The surface our binder covers is a largely hydrophobic stretch of neighbouring helices, with an N-terminal loop at one edge. It belongs to a bromo domain-containing protein from Rotaria sp. Silwood2.

Here is the target: MAWPFQKPVDIKDVPNYYSIIKDPMDLTTLKTKVMNSKFKTICDYIRDVNKIFNNCRQFNPINSTFSQCANVVDNYFRQLLENLMIKDYN

And here is our starting minibinder: MSEEKIKELKIELAEITEEAIMRRKEEDPDIKELYDFFRDLLEFALKIKLGGDEEKIEELADEGAKEMLKEFLKWLIEKKIEEEEEEEEEQ

Predicted starting complex, target first:
Amino acid sequence: MAWPFQKPVDIKDVPNYYSIIKDPMDLTTLKTKVMNSKFKTICDYIRDVNKIFNNCRQFNPINSTFSQCANVVDNYFRQLLENLMIKDYN
Amino acid sequence: MSEEKIKELKIELAEITEEAIMRRKEEDPDIKELYDFFRDLLEFALKIKLGGDEEKIEELADEGAKEMLKEFLKWLIEKKIEEEEEEEEEQ
């Protein structure tokens, strides 16, 4: 299964993607931004992660496997972040 | 009838354990890719929040990635069960 969140979408594979999605994001781009210290707060990071899931839901039909995957992963990522923030609290 | 397929899927669902997940991760490149994706998402968040405790960050990211993978694989199997229950007979 091709995991659609790993790398920037290639225009050769999906010619109309960048005409629809104006604020693209992917894991490889996130990694580069982390390595370059572009995120001052975890909230800035989470905002970029949300772009990955929101873009997937915007480009793909609501009932598609990709949109359903985005919903599931988004939900579990949020739950785990909440647990980490609680565990780390004071 | 698809009752046999549904029974096999329910057995697979019940067998989703940490041990089975670790085995599947090593056997299936797609499962490995999902694990790596989950681990990286969490690892990056932890690096920003916790800073330089690399061993703790790796431990928490691995634990979280295994949990996300377990729940995601369960979701995939449950989705297949729902689809099989809705499908018409093939023969």

The binder has 91 residues and meets the target through its third and fourth helices. All structures and binding effects here are model predictions, so experiments might tell a different story. We compare each trial with the baseline, the best design up to that point.

## Trial 1

L42T, F44V, L60W and E71D together: a far worse predicted binder. In the baseline, binder Leu42 lies against target Phe77 and Leu80, and the other three positions also touch the target. The variant cannot be placed reliably, so we can't single out a cause.

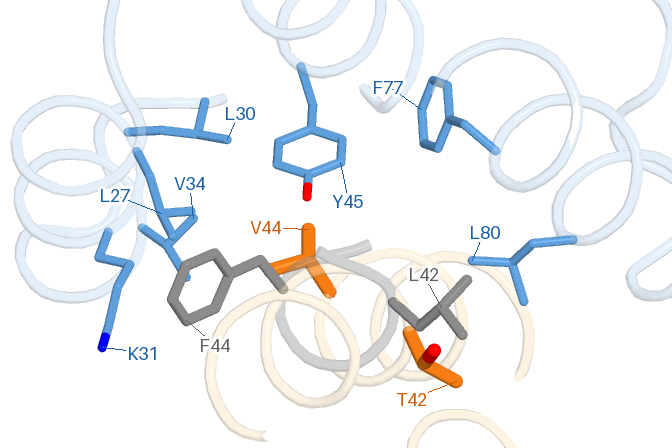
F44V and L42T near target Leu27, Tyr45, Phe77 and Leu80, with old side chains gray, new ones orange and target residues blue. These views use one predicted model apiece and draw its polar contacts as dashes; the text follows the consensus of the predictions, so the two can differ.

## Trial 2

We compute E33A against the baseline, and the outcome is negative for binding. Binder Glu33 rests against target Trp3, which alanine hardly reaches, and binder Leu42 loses target Leu80. A longer side chain probably helps cover the tryptophan ring.

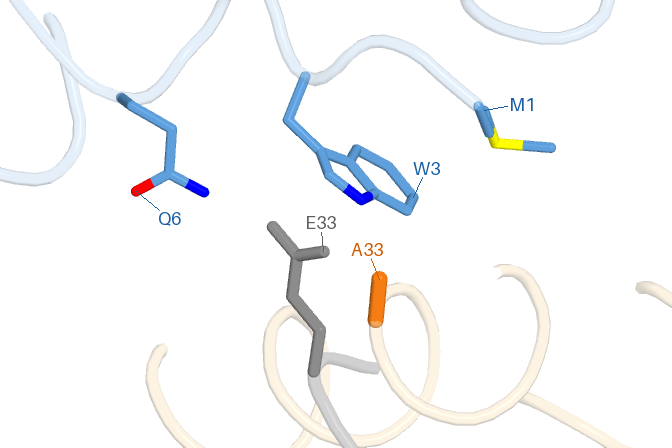
E33A beside target Met1, Trp3 and Gln6.

## Trial 3

The F37H mutation hurts predicted binding. Histidine keeps target Trp3 and Leu27 but trades Phe5 for Gln6, and binder Asp40 and Ile48 each give up contact. This greasy patch seems to prefer the larger, nonpolar ring.

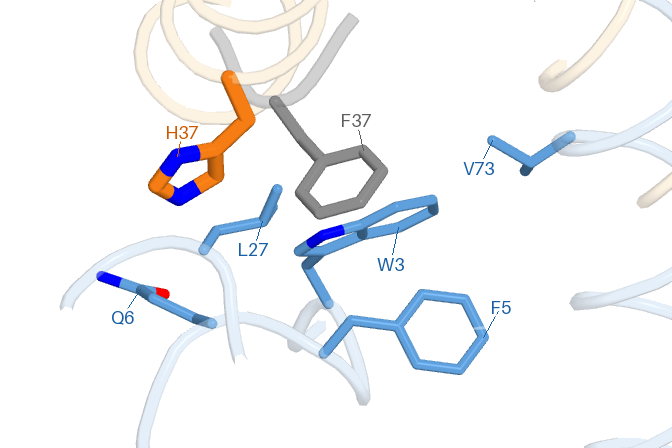
F37H among target Trp3, Phe5, Gln6 and Leu27.

## Trial 4

With K56R present, the binder's grip is expected to stay about the same. Arginine forms a salt bridge with target Asp88, where lysine has no lasting partner. Competition from water may leave that bridge worth little, and we keep lysine.

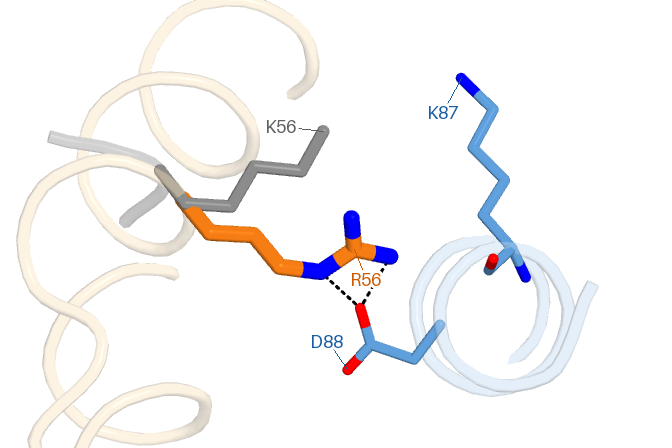
K56R near target Lys87 and Asp88.

## Trial 5

Modelling E71D against the target places it below the baseline. Binder Glu71 lies against target Tyr76; the shorter aspartate meets Val72 instead. The binder shifts, and its Leu42 and Met68 both lose target Leu80. That rearrangement may matter more than the local contact.

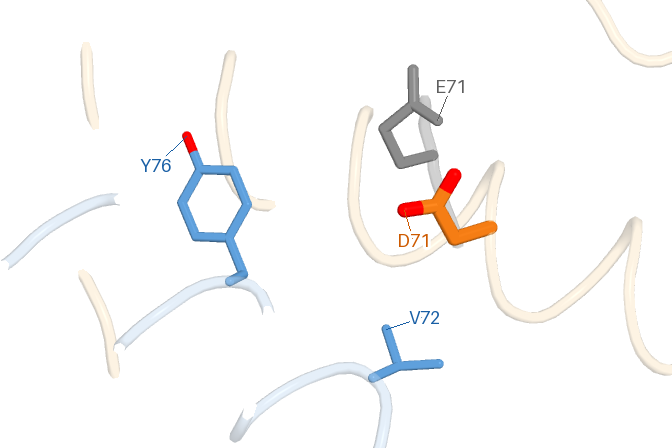
E71D with target Val72 and Tyr76.

## Trial 6

L41F, A45E, L46P and E67K: a much worse binder in the prediction, with no dependable placement. In the baseline, binder Leu41 nestles among target Leu27, Val49 and Phe77, and binder Ala45 faces target Tyr45. Crowding, a buried charge or a helix-breaking proline could each be responsible.

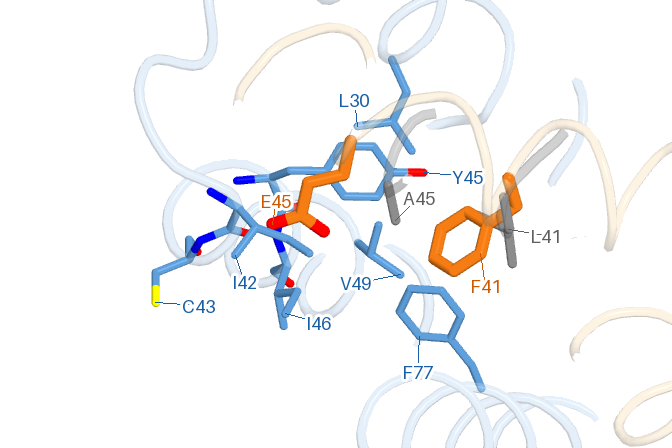
L41F and A45E, laid onto the earlier design's pose, near target Ile42, Tyr45, Val49 and Phe77.

## Trial 7

Computed against the baseline, F44G is positive for binding. Binder Phe44 contacts target Leu27, Lys31, Val34 and Tyr45, while glycine only grazes the last two. But look at the neighbours: binder Asp40 gains a salt bridge to target Lys31, and binder Ala45 reaches target Ile42. Removing the ring may let the third helix settle more snugly. We carry F44G forward.

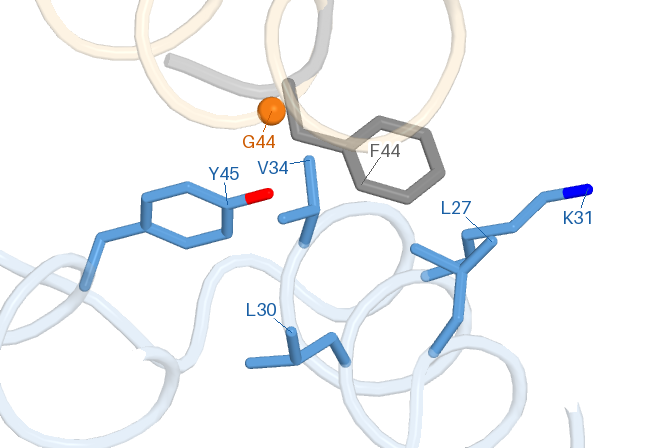
F44G facing target Leu27, Lys31, Val34 and Tyr45.

## Trial 8

The L60F mutation is roughly neutral for predicted binding. From the fourth helix, leucine and phenylalanine both touch target Leu84. The ring finds no new partner, and leucine stays.

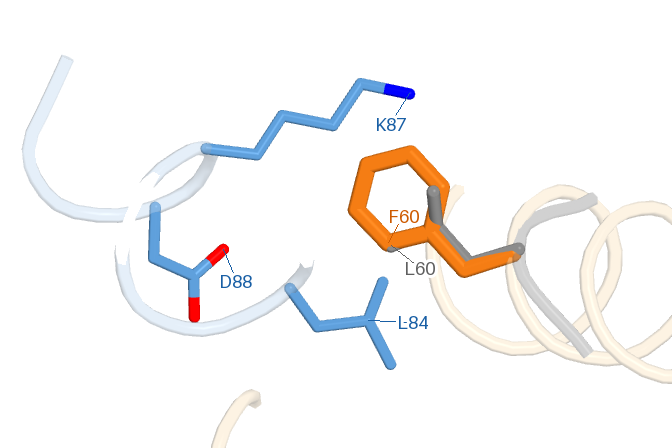
L60F near target Leu84, Lys87 and Asp88.

## Trial 9

Provided K5R, E33M, I48V and E88I are present, the binder's hold is predicted to tighten. Binder Met33 lays its flexible, nonpolar chain on target Trp3, which glutamate only brushes in this baseline. Binder Val48 keeps target Phe39, Thr41 and Ile42 but lets go of Tyr45. Binder positions 5 and 88 make no lasting contact before or after.

Elsewhere, binder Leu34 gains target Met1, and binder Lys49 gains target Ile42. We can't credit any one mutation, and all four enter the baseline.

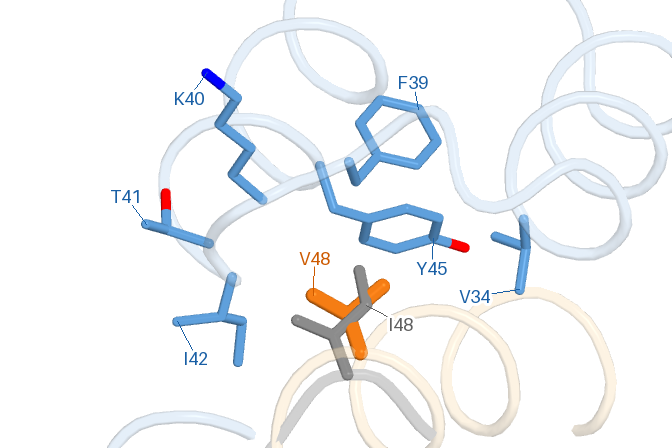
I48V among target Phe39, Thr41, Ile42 and Tyr45.

## Trial 10

The prediction for F38L puts it below the baseline. Binder Phe38 spans target Trp3 and Val73, whereas leucine just skims Val73. Binder Leu34, Leu41 and Phe72 also lose contacts, suggesting that the ring supports the packing around it.

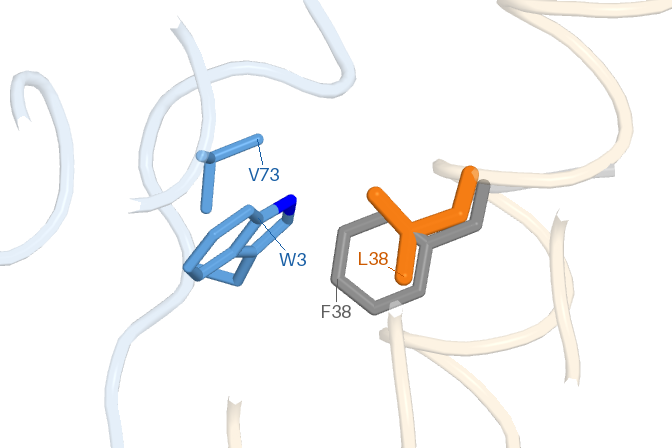
F38L with target Trp3 and Val73.

## Trial 11

G44P, F72Y, L76I and K79E: a far worse modelled binder. Proline adds contact with target Val34 and Tyr45, but probably strains the helix. Binder Tyr72, with its added hydroxyl, loses target Val73, and the faint contacts of binder positions 76 and 79 dwindle further. We can't separate these effects.

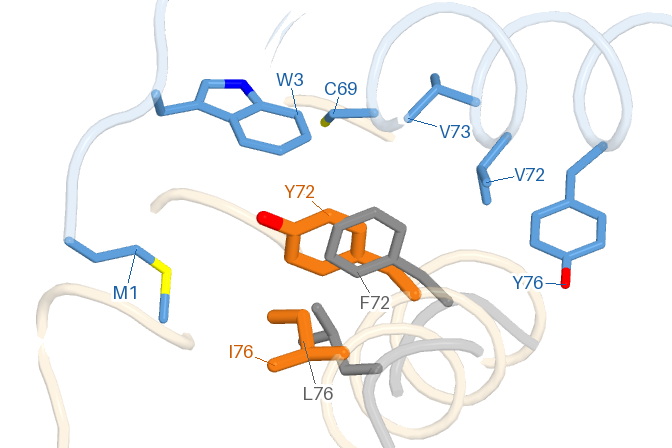
F72Y and L76I near target Met1, Trp3, Cys69 and Val73.

## Trial 12

We compute E71G against the baseline, and binding comes out essentially flat. Glutamate's packing against target Tyr76 gives way to a backbone hydrogen bond with the same residue. So the side chain appears dispensable, though we retain it.

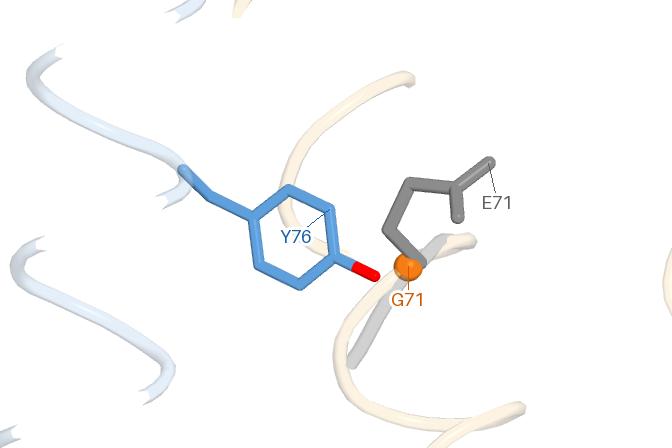
E71G beside target Tyr76.

## Trial 13

The L76Q mutation is about neutral for modelled binding. Both side chains only graze target Met1, so there is presumably little hydrophobic contact to lose. The baseline stands.

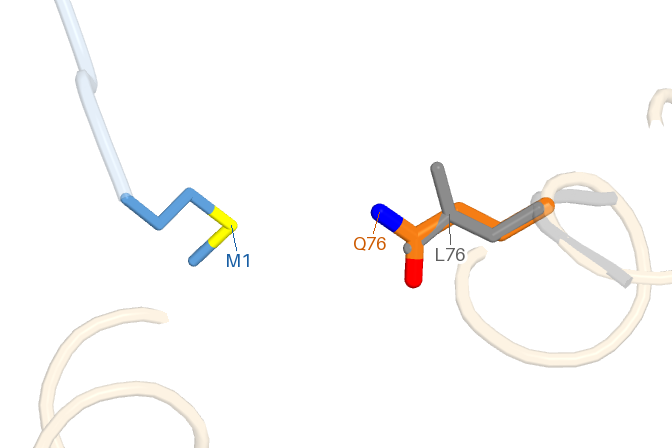
L76Q beside target Met1.

## Trial 14

With D30N, L42Y, M68D and F72H, the binder's hold is expected to loosen greatly. Binder Asn30 loses aspartate's hydrogen bond to the backbone of target Met1. Binder Tyr42 and Asp68 both lose target Phe77, while binder His72 exchanges target Cys69 and Val73 for hydrogen bonding with Tyr76. Taken together, polar groups seem a poor match for this oily surface.

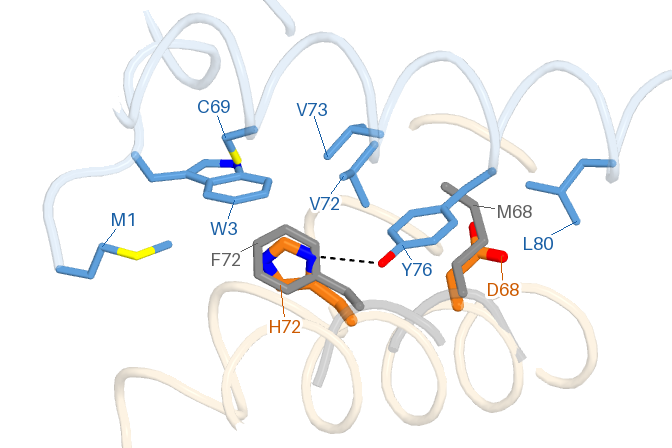
F72H and M68D near target Trp3, Val73, Tyr76 and Leu80.

## Trial 15

Modelling E43K places it about level with the baseline. Neither side chain engages the target steadily, which probably explains why reversing the charge matters so little. We keep glutamate.

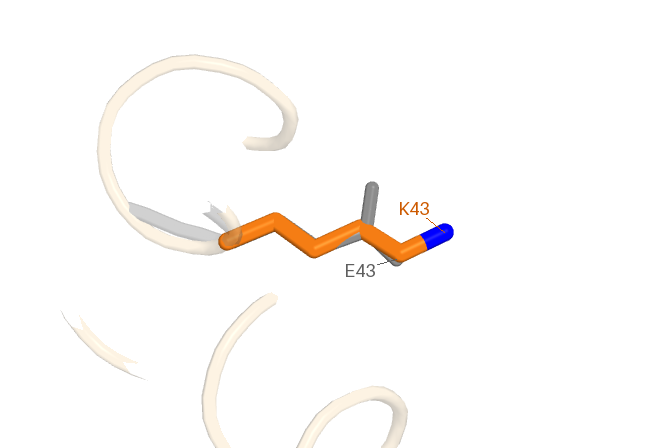
E43K, with no target residue close enough to draw.

## Trial 16

K49L: no real change in predicted binding. Leucine keeps target Ile42 but loses Met85, and binder Ala45 and Val48 also shed contacts. The contacts don't explain why this costs so little. Lysine stays.

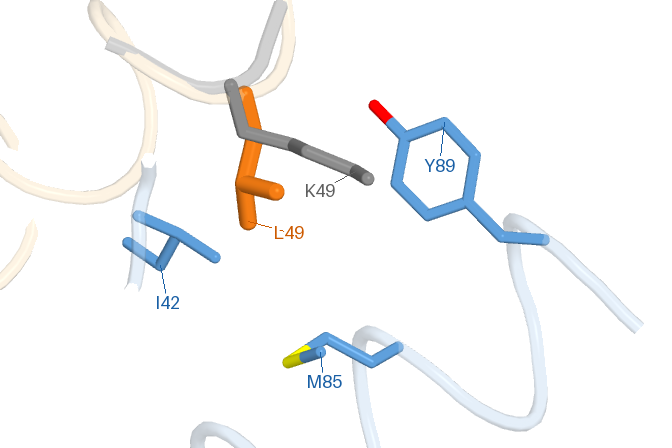
K49L near target Ile42, Met85 and Tyr89.

## Trial 17

Computed together, F37L, D40E, G44K and V48L are strongly negative for binding, and no trustworthy complex emerges. The mutations remove the ring against target Trp3, lengthen the partner of target Lys31, restore bulk near target Val34 and enlarge the residue facing target Phe39. Any of these might contribute.

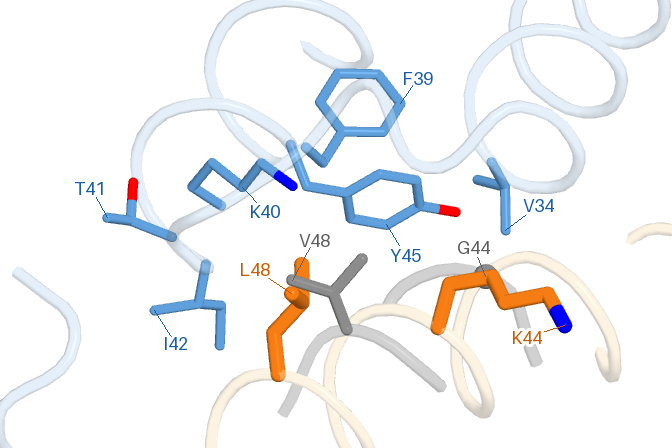
V48L and G44K with target Val34, Phe39, Ile42 and Tyr45.

## Trial 18

The K47V mutation leaves predicted binding about where it is. Both residues touch target Val34, so a short hydrocarbon apparently does what lysine's stem does. The baseline is unchanged.

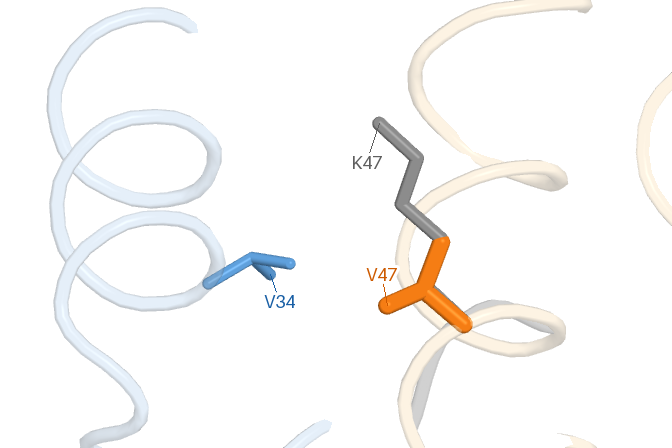
K47V beside target Val34.

## Trial 19

Provided L34W, F37V, K56Y and E71Y are present, the modelled hold loosens. Binder Trp34 reaches target Cys69, but binder Val37 keeps only target Leu27, giving up Trp3, Phe5 and Gln6. Binder Tyr56 has no steady partner, and binder Tyr71 still meets target Tyr76. Losing binder Phe37 is a plausible cause, given F37H, though this trial doesn't isolate it.

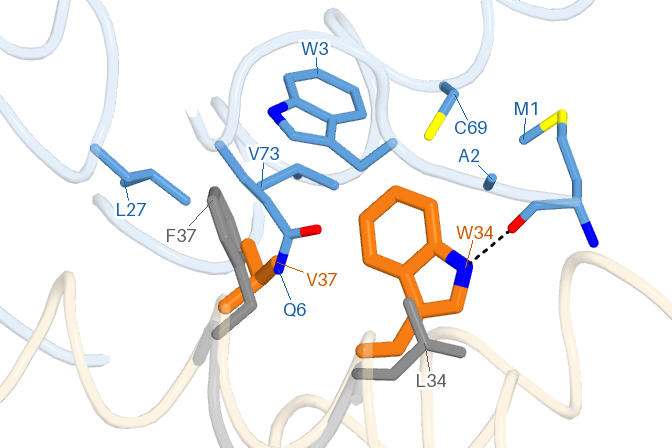
F37V and L34W among target Met1, Trp3, Gln6, Leu27 and Cys69.

## What this target wants

Our best design is the one from trial 9, carrying K5R, E33M, F44G, I48V and E88I. It is predicted to bind far better than the start, with a confidently modelled interface.

Here is its sequence: MSEERIKELKIELAEITEEAIMRRKEEDPDIKMLYDFFRDLLEGALKVKLGGDEEKIEELADEGAKEMLKEFLKWLIEKKIEEEEEEIEEQ

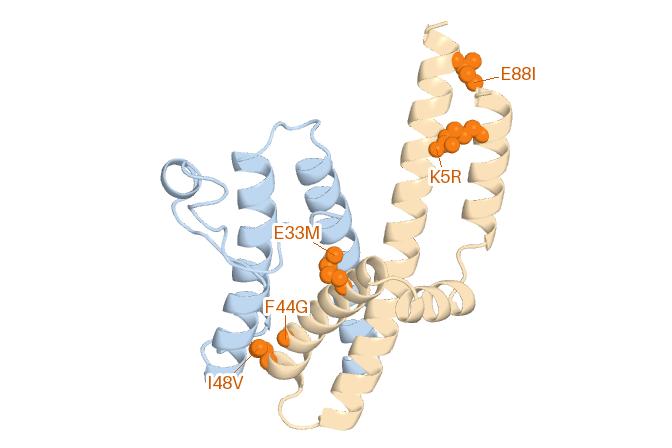
The whole final complex, with the target pale blue, the binder pale orange and side chains that differ from the start as orange spheres.

So what do the predictions favor? First, nonpolar cover around target Trp3. Binder Phe37 and Phe38 have the clearest support, since a single substitution at either weakens predicted binding. Binder Leu34 and Phe72 complete that cluster, along with a long side chain, here methionine, at position 33.

Second, they favor hydrophobic side chains along the target's helices. Binder Leu41, Leu42 and Met68 gather around target Phe77, and binder Trp75 covers target Cys69 and Val72. The evidence here comes from contacts and combined mutations, so individual requirements are less certain.

Third, they favor compact residues where the third helix passes target Val34, Ile42 and Tyr45. Glycine beats phenylalanine at binder position 44, with Ala45 and Val48 alongside, while binder Asp40 pairs with target Lys31.

They disfavor shrinking the rings at binder positions 37 and 38, and aspartate at 71. Combinations that put proline in the third helix or polar groups into the hydrophobic face fare especially poorly. Single swaps at binder positions 43, 47, 49, 56, 60 and 76 change little, even when one adds a salt bridge. What this target appears to reward is a well-fitted hydrophobic face, aromatic around its Trp3 and compact beside its Tyr45.